# Designing a nanobody against a charged helical face

How can a binder grip a surface whose few hydrophobic side chains lie among charges of both signs? It has to cover the nonpolar patches without stranding a charge or crowding a helix. Our target, a carrier domain-containing protein from a Myxococcales bacterium, poses this problem on a helix and its neighbouring loops.

Target sequence: MNHTAEHIERLLLKEIADVCPELSASELRVDASLTADLGLDSLCLTSLFSMIKREIGAIELSSWFIRASNSGIDTIASLAEHLACAAQRRAA

Starting nanobody: EVQLVESGGGLVQPGGSLRLSCAASGRGISDYDMGWFRQAPGKGRELVASILSPKGVTYYPDSVEGRFTISRDNAKRMVYLQMNSLRAEDTAVYYCAADKYGLDADTVDYWGQGTQVTVSS

The predicted pose of the binder on its target:
């Protein structure tokens, strides 16, 4: 199934809520930075990325995460866009 | 099996408000993502609000952000859509929807029958 970035945003919101149960629903916004706003520690990030690889595909996340977190643009929306673009390349 | 019944549609002036209700029944309904789609004549169904199970995270597209509010009462098995600052372009049939996949028009498992909302001066 090909996912739009908007649909992936909703899937990520669900997955982050699952792997990081301490986060409230109001904190989970698509413009929230995974590190700066949501404060995901390495355990939560590892769990999230593992779920992404199982459910969406083995998409390269390390280089994206390094660039995005260093620039403060490691948001749910940015991750969703990366996943949507990467999934389209693999299906092609 | 899940059944969804919408109510609360009607005619409203631009700038007005309307509250839609969705009565939801069925085994495990509290585990479903719930939301509202709308369909204007000759167009496809578009998501206008979702409330994602189990934590209740809400999601809105930009076209309705700040004007529409989805809420859910699991004890009453109701989902609501509060629509404020209505515009003519909000005129559509509004459908309650449920799935477990984050609500996309192609993934929805259950649709309601729809309720007409008409915004006209």
């Amino acid at each position: 199934m090909n996912h739009t970035a908007e649909h992936i945003e909703r899937l990520l919101l669900k997955e982050i809520a699952d792997v990081c149960p301490e986060l409230s629903a109001s904190e989970l916004r698509v413009d929230a930075s995974l590190t700066a706003d949501l404060g995901l520690d390495s355990l939560c990030l590892t769990s999230l990325f593992s779920m992404i690889k199982r459910e969406i595909g083995a998409i390269e996340l390390s280089s994206w995460f390094i660039r995005a977190s260093n620039s403060g643009i490691d948001t749910i929306a940015s991750l969703a866009e990366h996943l949507a673009c990467a999934a389209q390349r693999r299906a092609a | 099996e899940v059944q969804l019944v919408e109510s609360g549609g009607g005619l409203v002036q631009p700038g007005g408000s309307l509250r839609l209700s969705c009565a939801a029944s069925g085994r495990g309904i509290s585990d479903y993502d719930m939301g509202w789609f709308r369909q204007a004549p000759g167009k496809g169904r578009e998501l206008v609000a979702s409330i994602l199970s189990p934590k209740g995270v809400t999601y809105y597209p930009d076209s309705v952000e700040g004007r529409f509010t989805i809420s859910r009462d699991n004890a009453k098995r109701m989902v609501y859509l509060q629509m404020n600052s209505l515009r003519a372009e909000d005129t559509a049939v509004y459908y309650c929807a449920a799935d477990k996949y984050g609500l996309d028009a192609d993934t929805v498992d259950y649709w309601g029958q729809g309720t007409q909302v008409t915004v006209s001066s």

All structures and binding outcomes here come from computation, and none has been measured. Residues are numbered sequentially along each chain, without an antibody numbering scheme.

The target's helix presents Glu6, His7, Glu9, Arg10, Leu13, Lys14, Ala17 and Asp18, with Ala25, Leu28 and Val30 nearby. The binder meets this face mainly through CDR2 and CDR3. Each variant mutates the best design so far, called the reference, and is compared with it.

## 1. V108A

The binder's Val108, in CDR3, makes no lasting contact with the target.

The variant ranks far worse, with no reliable binding mode. Interface contacts do not explain this, though valine may support the loop's shape from within.

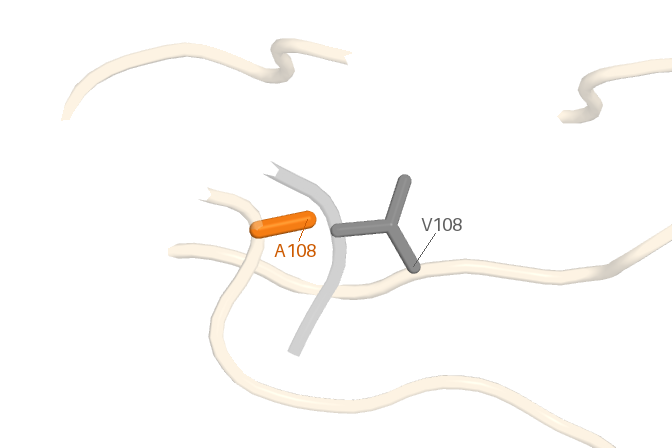
V108A has no target residue close enough to draw; close-ups show the old side chain in gray, the new in orange and target residues in blue. Each close-up shows one of several predicted models, with close polar atoms joined by dashes; the text follows the consensus of the predictions, so the two can differ.

## 2. Y59D

In CDR2, the binder's Tyr59 hydrogen-bonds to target Glu9 and rests against Glu9, Arg10 and Val30.

Aspartate ranks worse. It still touches Arg10, but loses the hydrogen bond and Val30, and puts a negative charge beside Glu9. Repulsion and the missing ring probably both contribute.

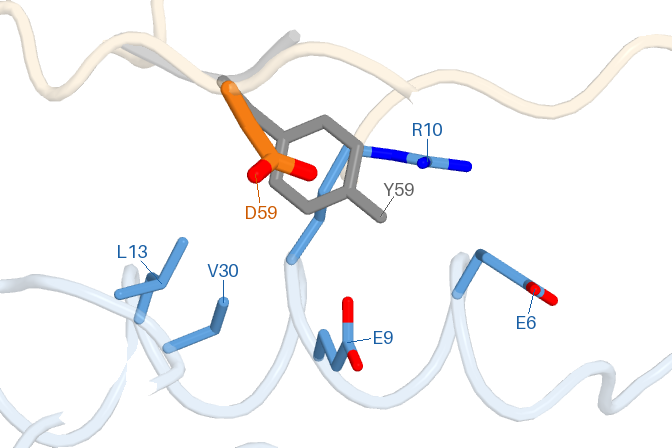
Y59D with target Glu6, Glu9, Arg10, Leu13 and Val30.

## 3. S53D+D104Y

The binder's Ser53 (CDR2) makes a backbone hydrogen bond to target Lys14, while its Asp104 (CDR3) lies against target His7.

The ranking is essentially unchanged, so the starting design remains the reference. Both contacts survive, and the binder's Pro54 gains target Ala17 and Asp18. Both positions may be tolerant, or the mutations may offset each other.

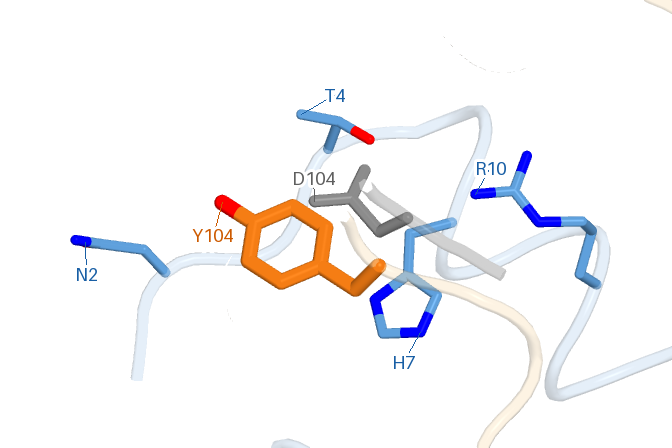
D104Y with target Asn2, Thr4, His7 and Arg10.

## 4. V57W

The binder's Val57, in CDR2, sits against the hydrophobic target trio Leu13, Ala25 and Leu28.

With tryptophan the design ranks far worse and cannot be placed with confidence. The indole is also largely nonpolar, so the likely trouble is its bulk.

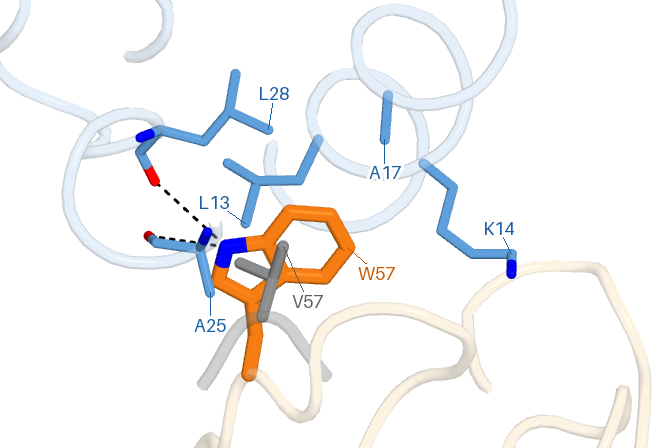
V57W with target Leu13, Lys14, Ala17, Ala25 and Leu28.

## 5. Y101R

The binder's Tyr101, in CDR3, forms a backbone hydrogen bond to target His7.

This variant ranks better and becomes the reference. Arg101 keeps that bond. Elsewhere, the binder's Lys55 adds a hydrogen bond to the backbone of target Cys20 and trades contact with Ala25 for Pro21. Similar shifts occur in variants that do not improve, so the contacts leave the gain unexplained.

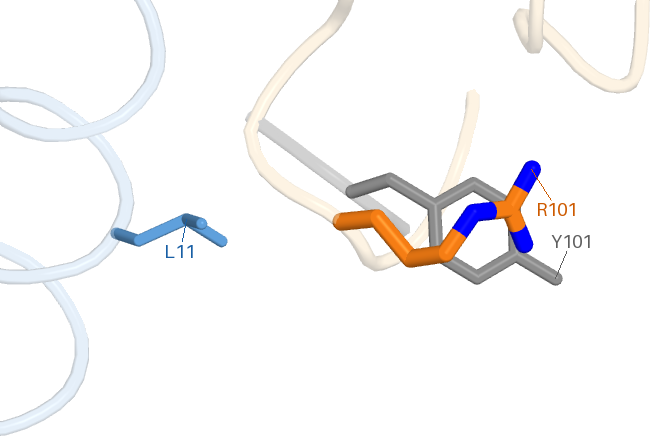
Y101R with target Leu11.

## 6. S53Q

The binder's Ser53 engages target Lys14 through a backbone hydrogen bond.

Glutamine ranks better and is carried forward with Arg101. The bond persists, while the binder's Pro54 gains target Asp18 and its Lys55 leaves target Pro21. Glutamine may help seat CDR2, although Pro54 also reaches Asp18 in variant 3 without a net benefit.

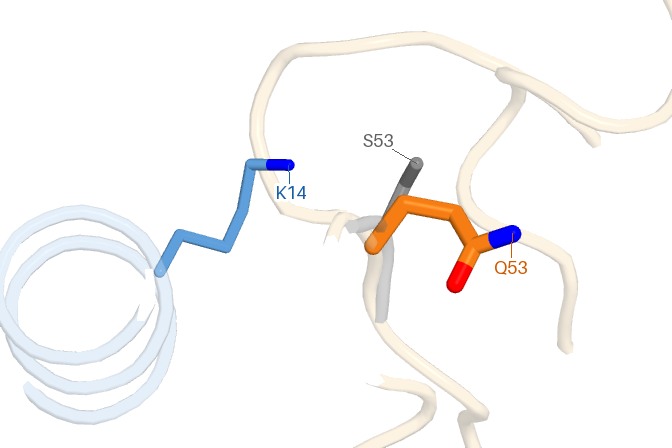
S53Q with target Lys14.

## 7. L52G+K100R

The binder's Leu52 (CDR2) lies across target Arg10, Leu13 and Lys14, whereas its Lys100 (CDR3) only grazes Lys14.

Together the mutations rank far worse, and no dependable complex emerges. Arginine and lysine have nonpolar stems that leucine can cover, so removing it plausibly hollows out the interface. Arg100 could also contribute.

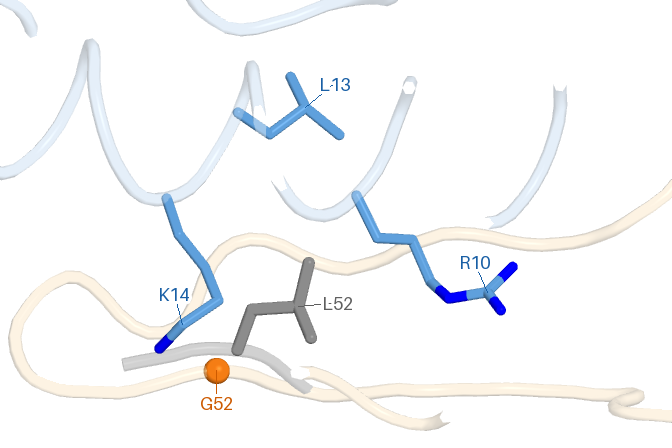
L52G, laid onto the earlier design's pose, with target Arg10, Leu13 and Lys14.

## 8. P54V

The binder's Pro54, in CDR2, touches target Ala17 and Asp18.

The change ranks worse. Valine keeps both partners and adds Lys14, but the binder loses Gln53's hydrogen bond to target Lys14, Asp33's close packing with Lys14, and Leu52's contact with target Arg10. Proline's rigid backbone probably keeps these neighbours aligned.

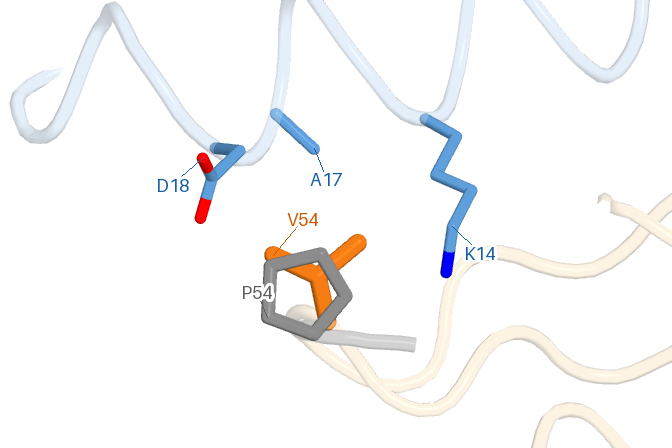
P54V with target Lys14, Ala17 and Asp18.

## 9. Y59H

The binder's Tyr59 spans target Glu9, Arg10 and Val30, with a hydrogen bond to Glu9.

Histidine ranks about level with the reference and is not kept. It preserves the hydrogen bond and the Arg10 contact, and touches Leu13 in place of Val30. Unlike aspartate, another ring that can donate a hydrogen bond seems an adequate substitute.

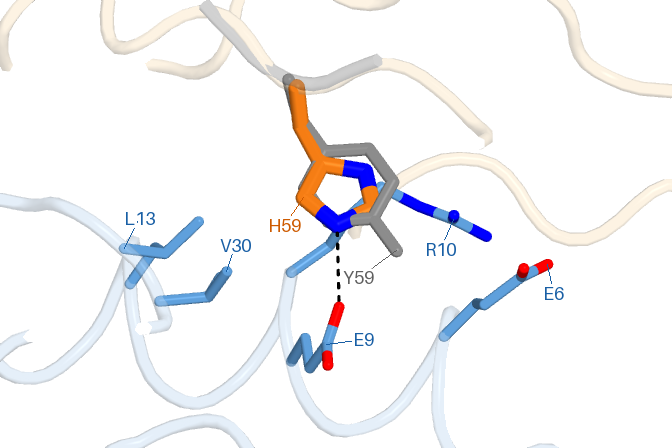
Y59H with target Glu6, Glu9, Arg10, Leu13 and Val30.

## 10. D33N+P54N

In CDR1, the binder's Asp33 forms a salt bridge with target Lys14. Its Pro54 meets target Ala17 and Asp18.

The pair ranks far worse, leaving the binder's position uncertain. One mutation removes the charge that complements Lys14, and the other frees the CDR2 backbone. Either or both could be responsible.

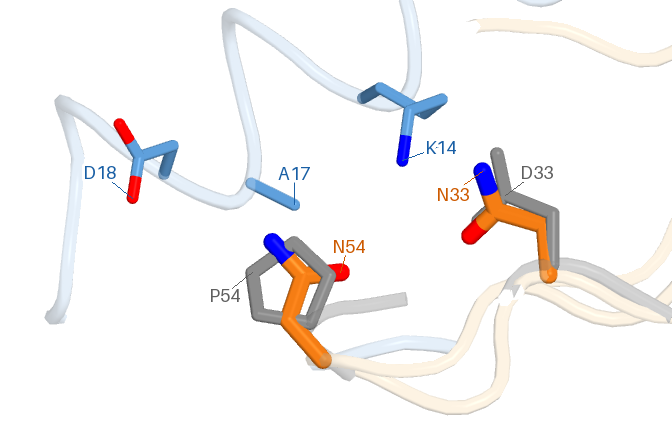
D33N+P54N, laid onto the earlier design's pose, with target Lys14, Ala17 and Asp18.

## 11. L103Y

The binder's Leu103, in CDR3, makes a backbone hydrogen bond to target Arg10.

A far worse ranking follows, without a credible docked structure. Tyrosine could in principle make the same backbone bond, so its larger ring may crowd the helix or distort the loop.

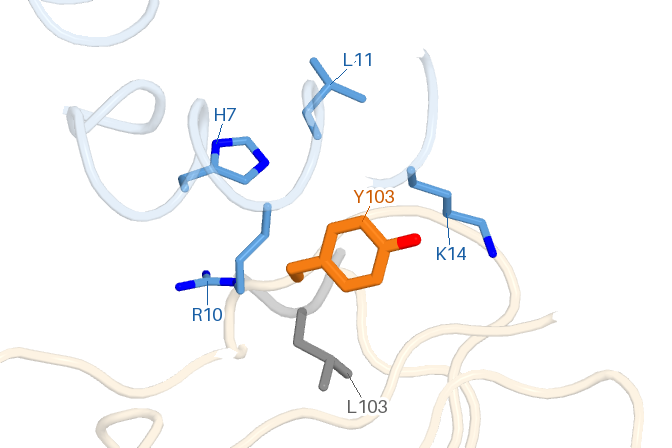
L103Y with target His7, Arg10, Leu11 and Lys14.

## 12. G56D+Y59W

Within CDR2, the binder's Gly56 just brushes target Ala25, and its Tyr59 contacts target Glu9, Arg10 and Val30.

The combination ranks better, and both mutations enter the reference. Asp56 stays marginal to the interface. Trp59 retains the Glu9 hydrogen bond and covers Glu6, Arg10 and Leu13. A broader ring with an NH donor is a plausible explanation, but neither mutation is tested alone.

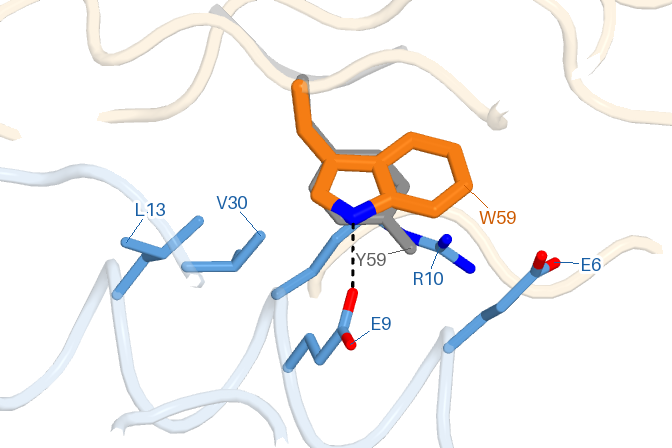
Y59W with target Glu6, Glu9, Arg10, Leu13 and Val30.

## 13. S50D

The binder's Ser50, in CDR2, makes only glancing contact with target Arg10.

The variant ranks worse, even though Asp50 forms a salt bridge with Arg10. The backbone hydrogen bond from the binder's Gly102 switches from target Arg10 to His7. The new charge pair may disturb an already well-supported arginine, or fail to repay the cost of shedding water.

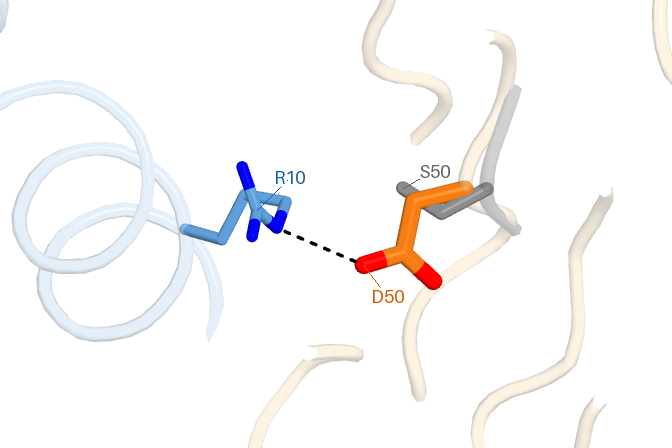
S50D with target Arg10.

## 14. L52V+V57I

The binder's Leu52 covers target Arg10, Leu13 and Lys14, and its Val57 covers target Leu13, Ala25 and Leu28.

These conservative swaps rank far worse. Ile57 keeps its partners, but Val52 reaches only Lys14. The binder's Trp59 also loses target Leu13, and its Lys55 loses hydrogen bonds to the backbone of target Ala17 and Cys20. Shortening residue 52 is the likelier cause, consistent with variant 7, though isoleucine's extra bulk may matter too.

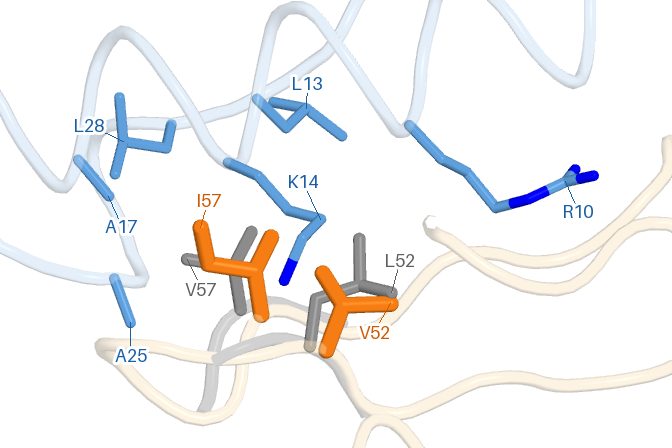
L52V+V57I with target Arg10, Leu13, Lys14, Ala17, Ala25 and Leu28.

## 15. D33L+D104V

The binder's Asp33 pairs with target Lys14, and its Asp104 rests on target His7.

Replacing both ranks far worse and yields no trustworthy pose. Position 104 accepts tyrosine in variant 3, while both variants lacking Asp33 fare badly. This points toward the lost salt bridge, without isolating it.

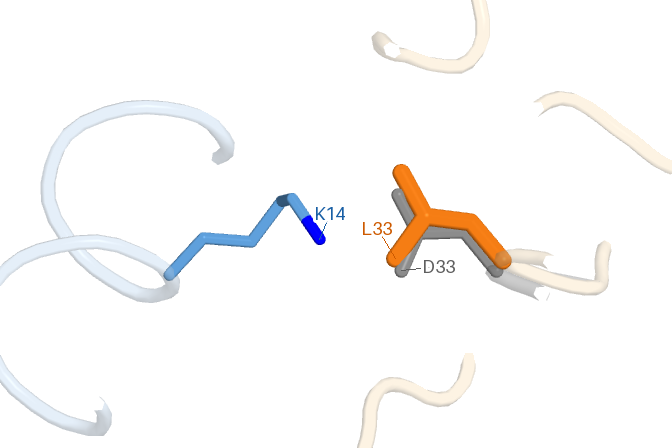
D33L, laid onto the earlier design's pose, with target Lys14.

## 16. Q53G

The binder's Gln53 holds target Lys14 by a backbone hydrogen bond.

Glycine ranks worse. The bond remains, but the binder's Pro54 loses target Ala17 and Asp18. Since every residue tried at 53 keeps this bond, the side chain probably acts by shaping the loop.

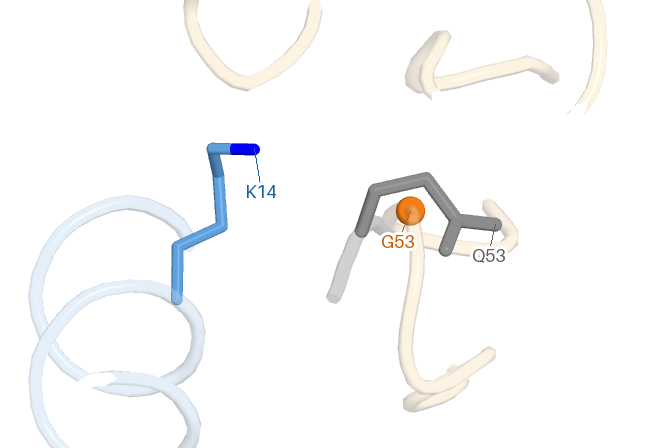
Q53G with target Lys14.

## What this target wants from a binder

The best design is variant 12, carrying S53Q+G56D+Y59W+Y101R. It ranks far better than the start, and its predicted interface is confident.

Final sequence: EVQLVESGGGLVQPGGSLRLSCAASGRGISDYDMGWFRQAPGKGRELVASILQPKDVTWYPDSVEGRFTISRDNAKRMVYLQMNSLRAEDTAVYYCAADKRGLDADTVDYWGQGTQVTVSS

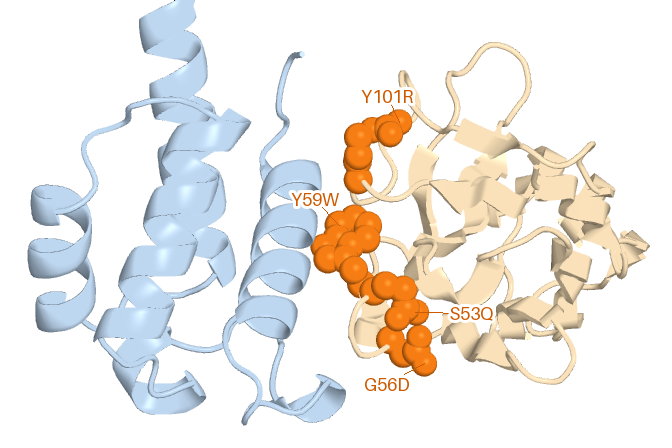
The whole final complex, with the target in pale blue, the binder in pale orange and side chains that differ from the start as orange spheres.

The predictions favor a closely fitted hydrophobic centre on the binder: leucine at 52 across target Arg10, Leu13 and Lys14, and compact valine at 57 against target Leu13, Ala25 and Leu28. Beside it, they favor an acid at binder position 33 for target Lys14, and an aromatic hydrogen-bond donor at 59 for target Glu9. The best design uses tryptophan there, together with Asp56.

Loop shape appears to matter as well. The binder's Gln53 and Pro54 are preferred next to Lys55, which hydrogen-bonds to the target backbone at Ala17, Cys20, Pro21 and Leu23. In CDR3, the binder's Arg101, Gly102 and Leu103 hold target His7 and Arg10 through backbone bonds, and Val108 is worth keeping despite lying away from the interface.

The predictions argue against bulky rings at binder positions 57 and 103, acids at 50 and 59, and glycine at 53. Less directly, since the evidence comes from paired mutations, they also discourage shortening Leu52 or removing the charge of Asp33.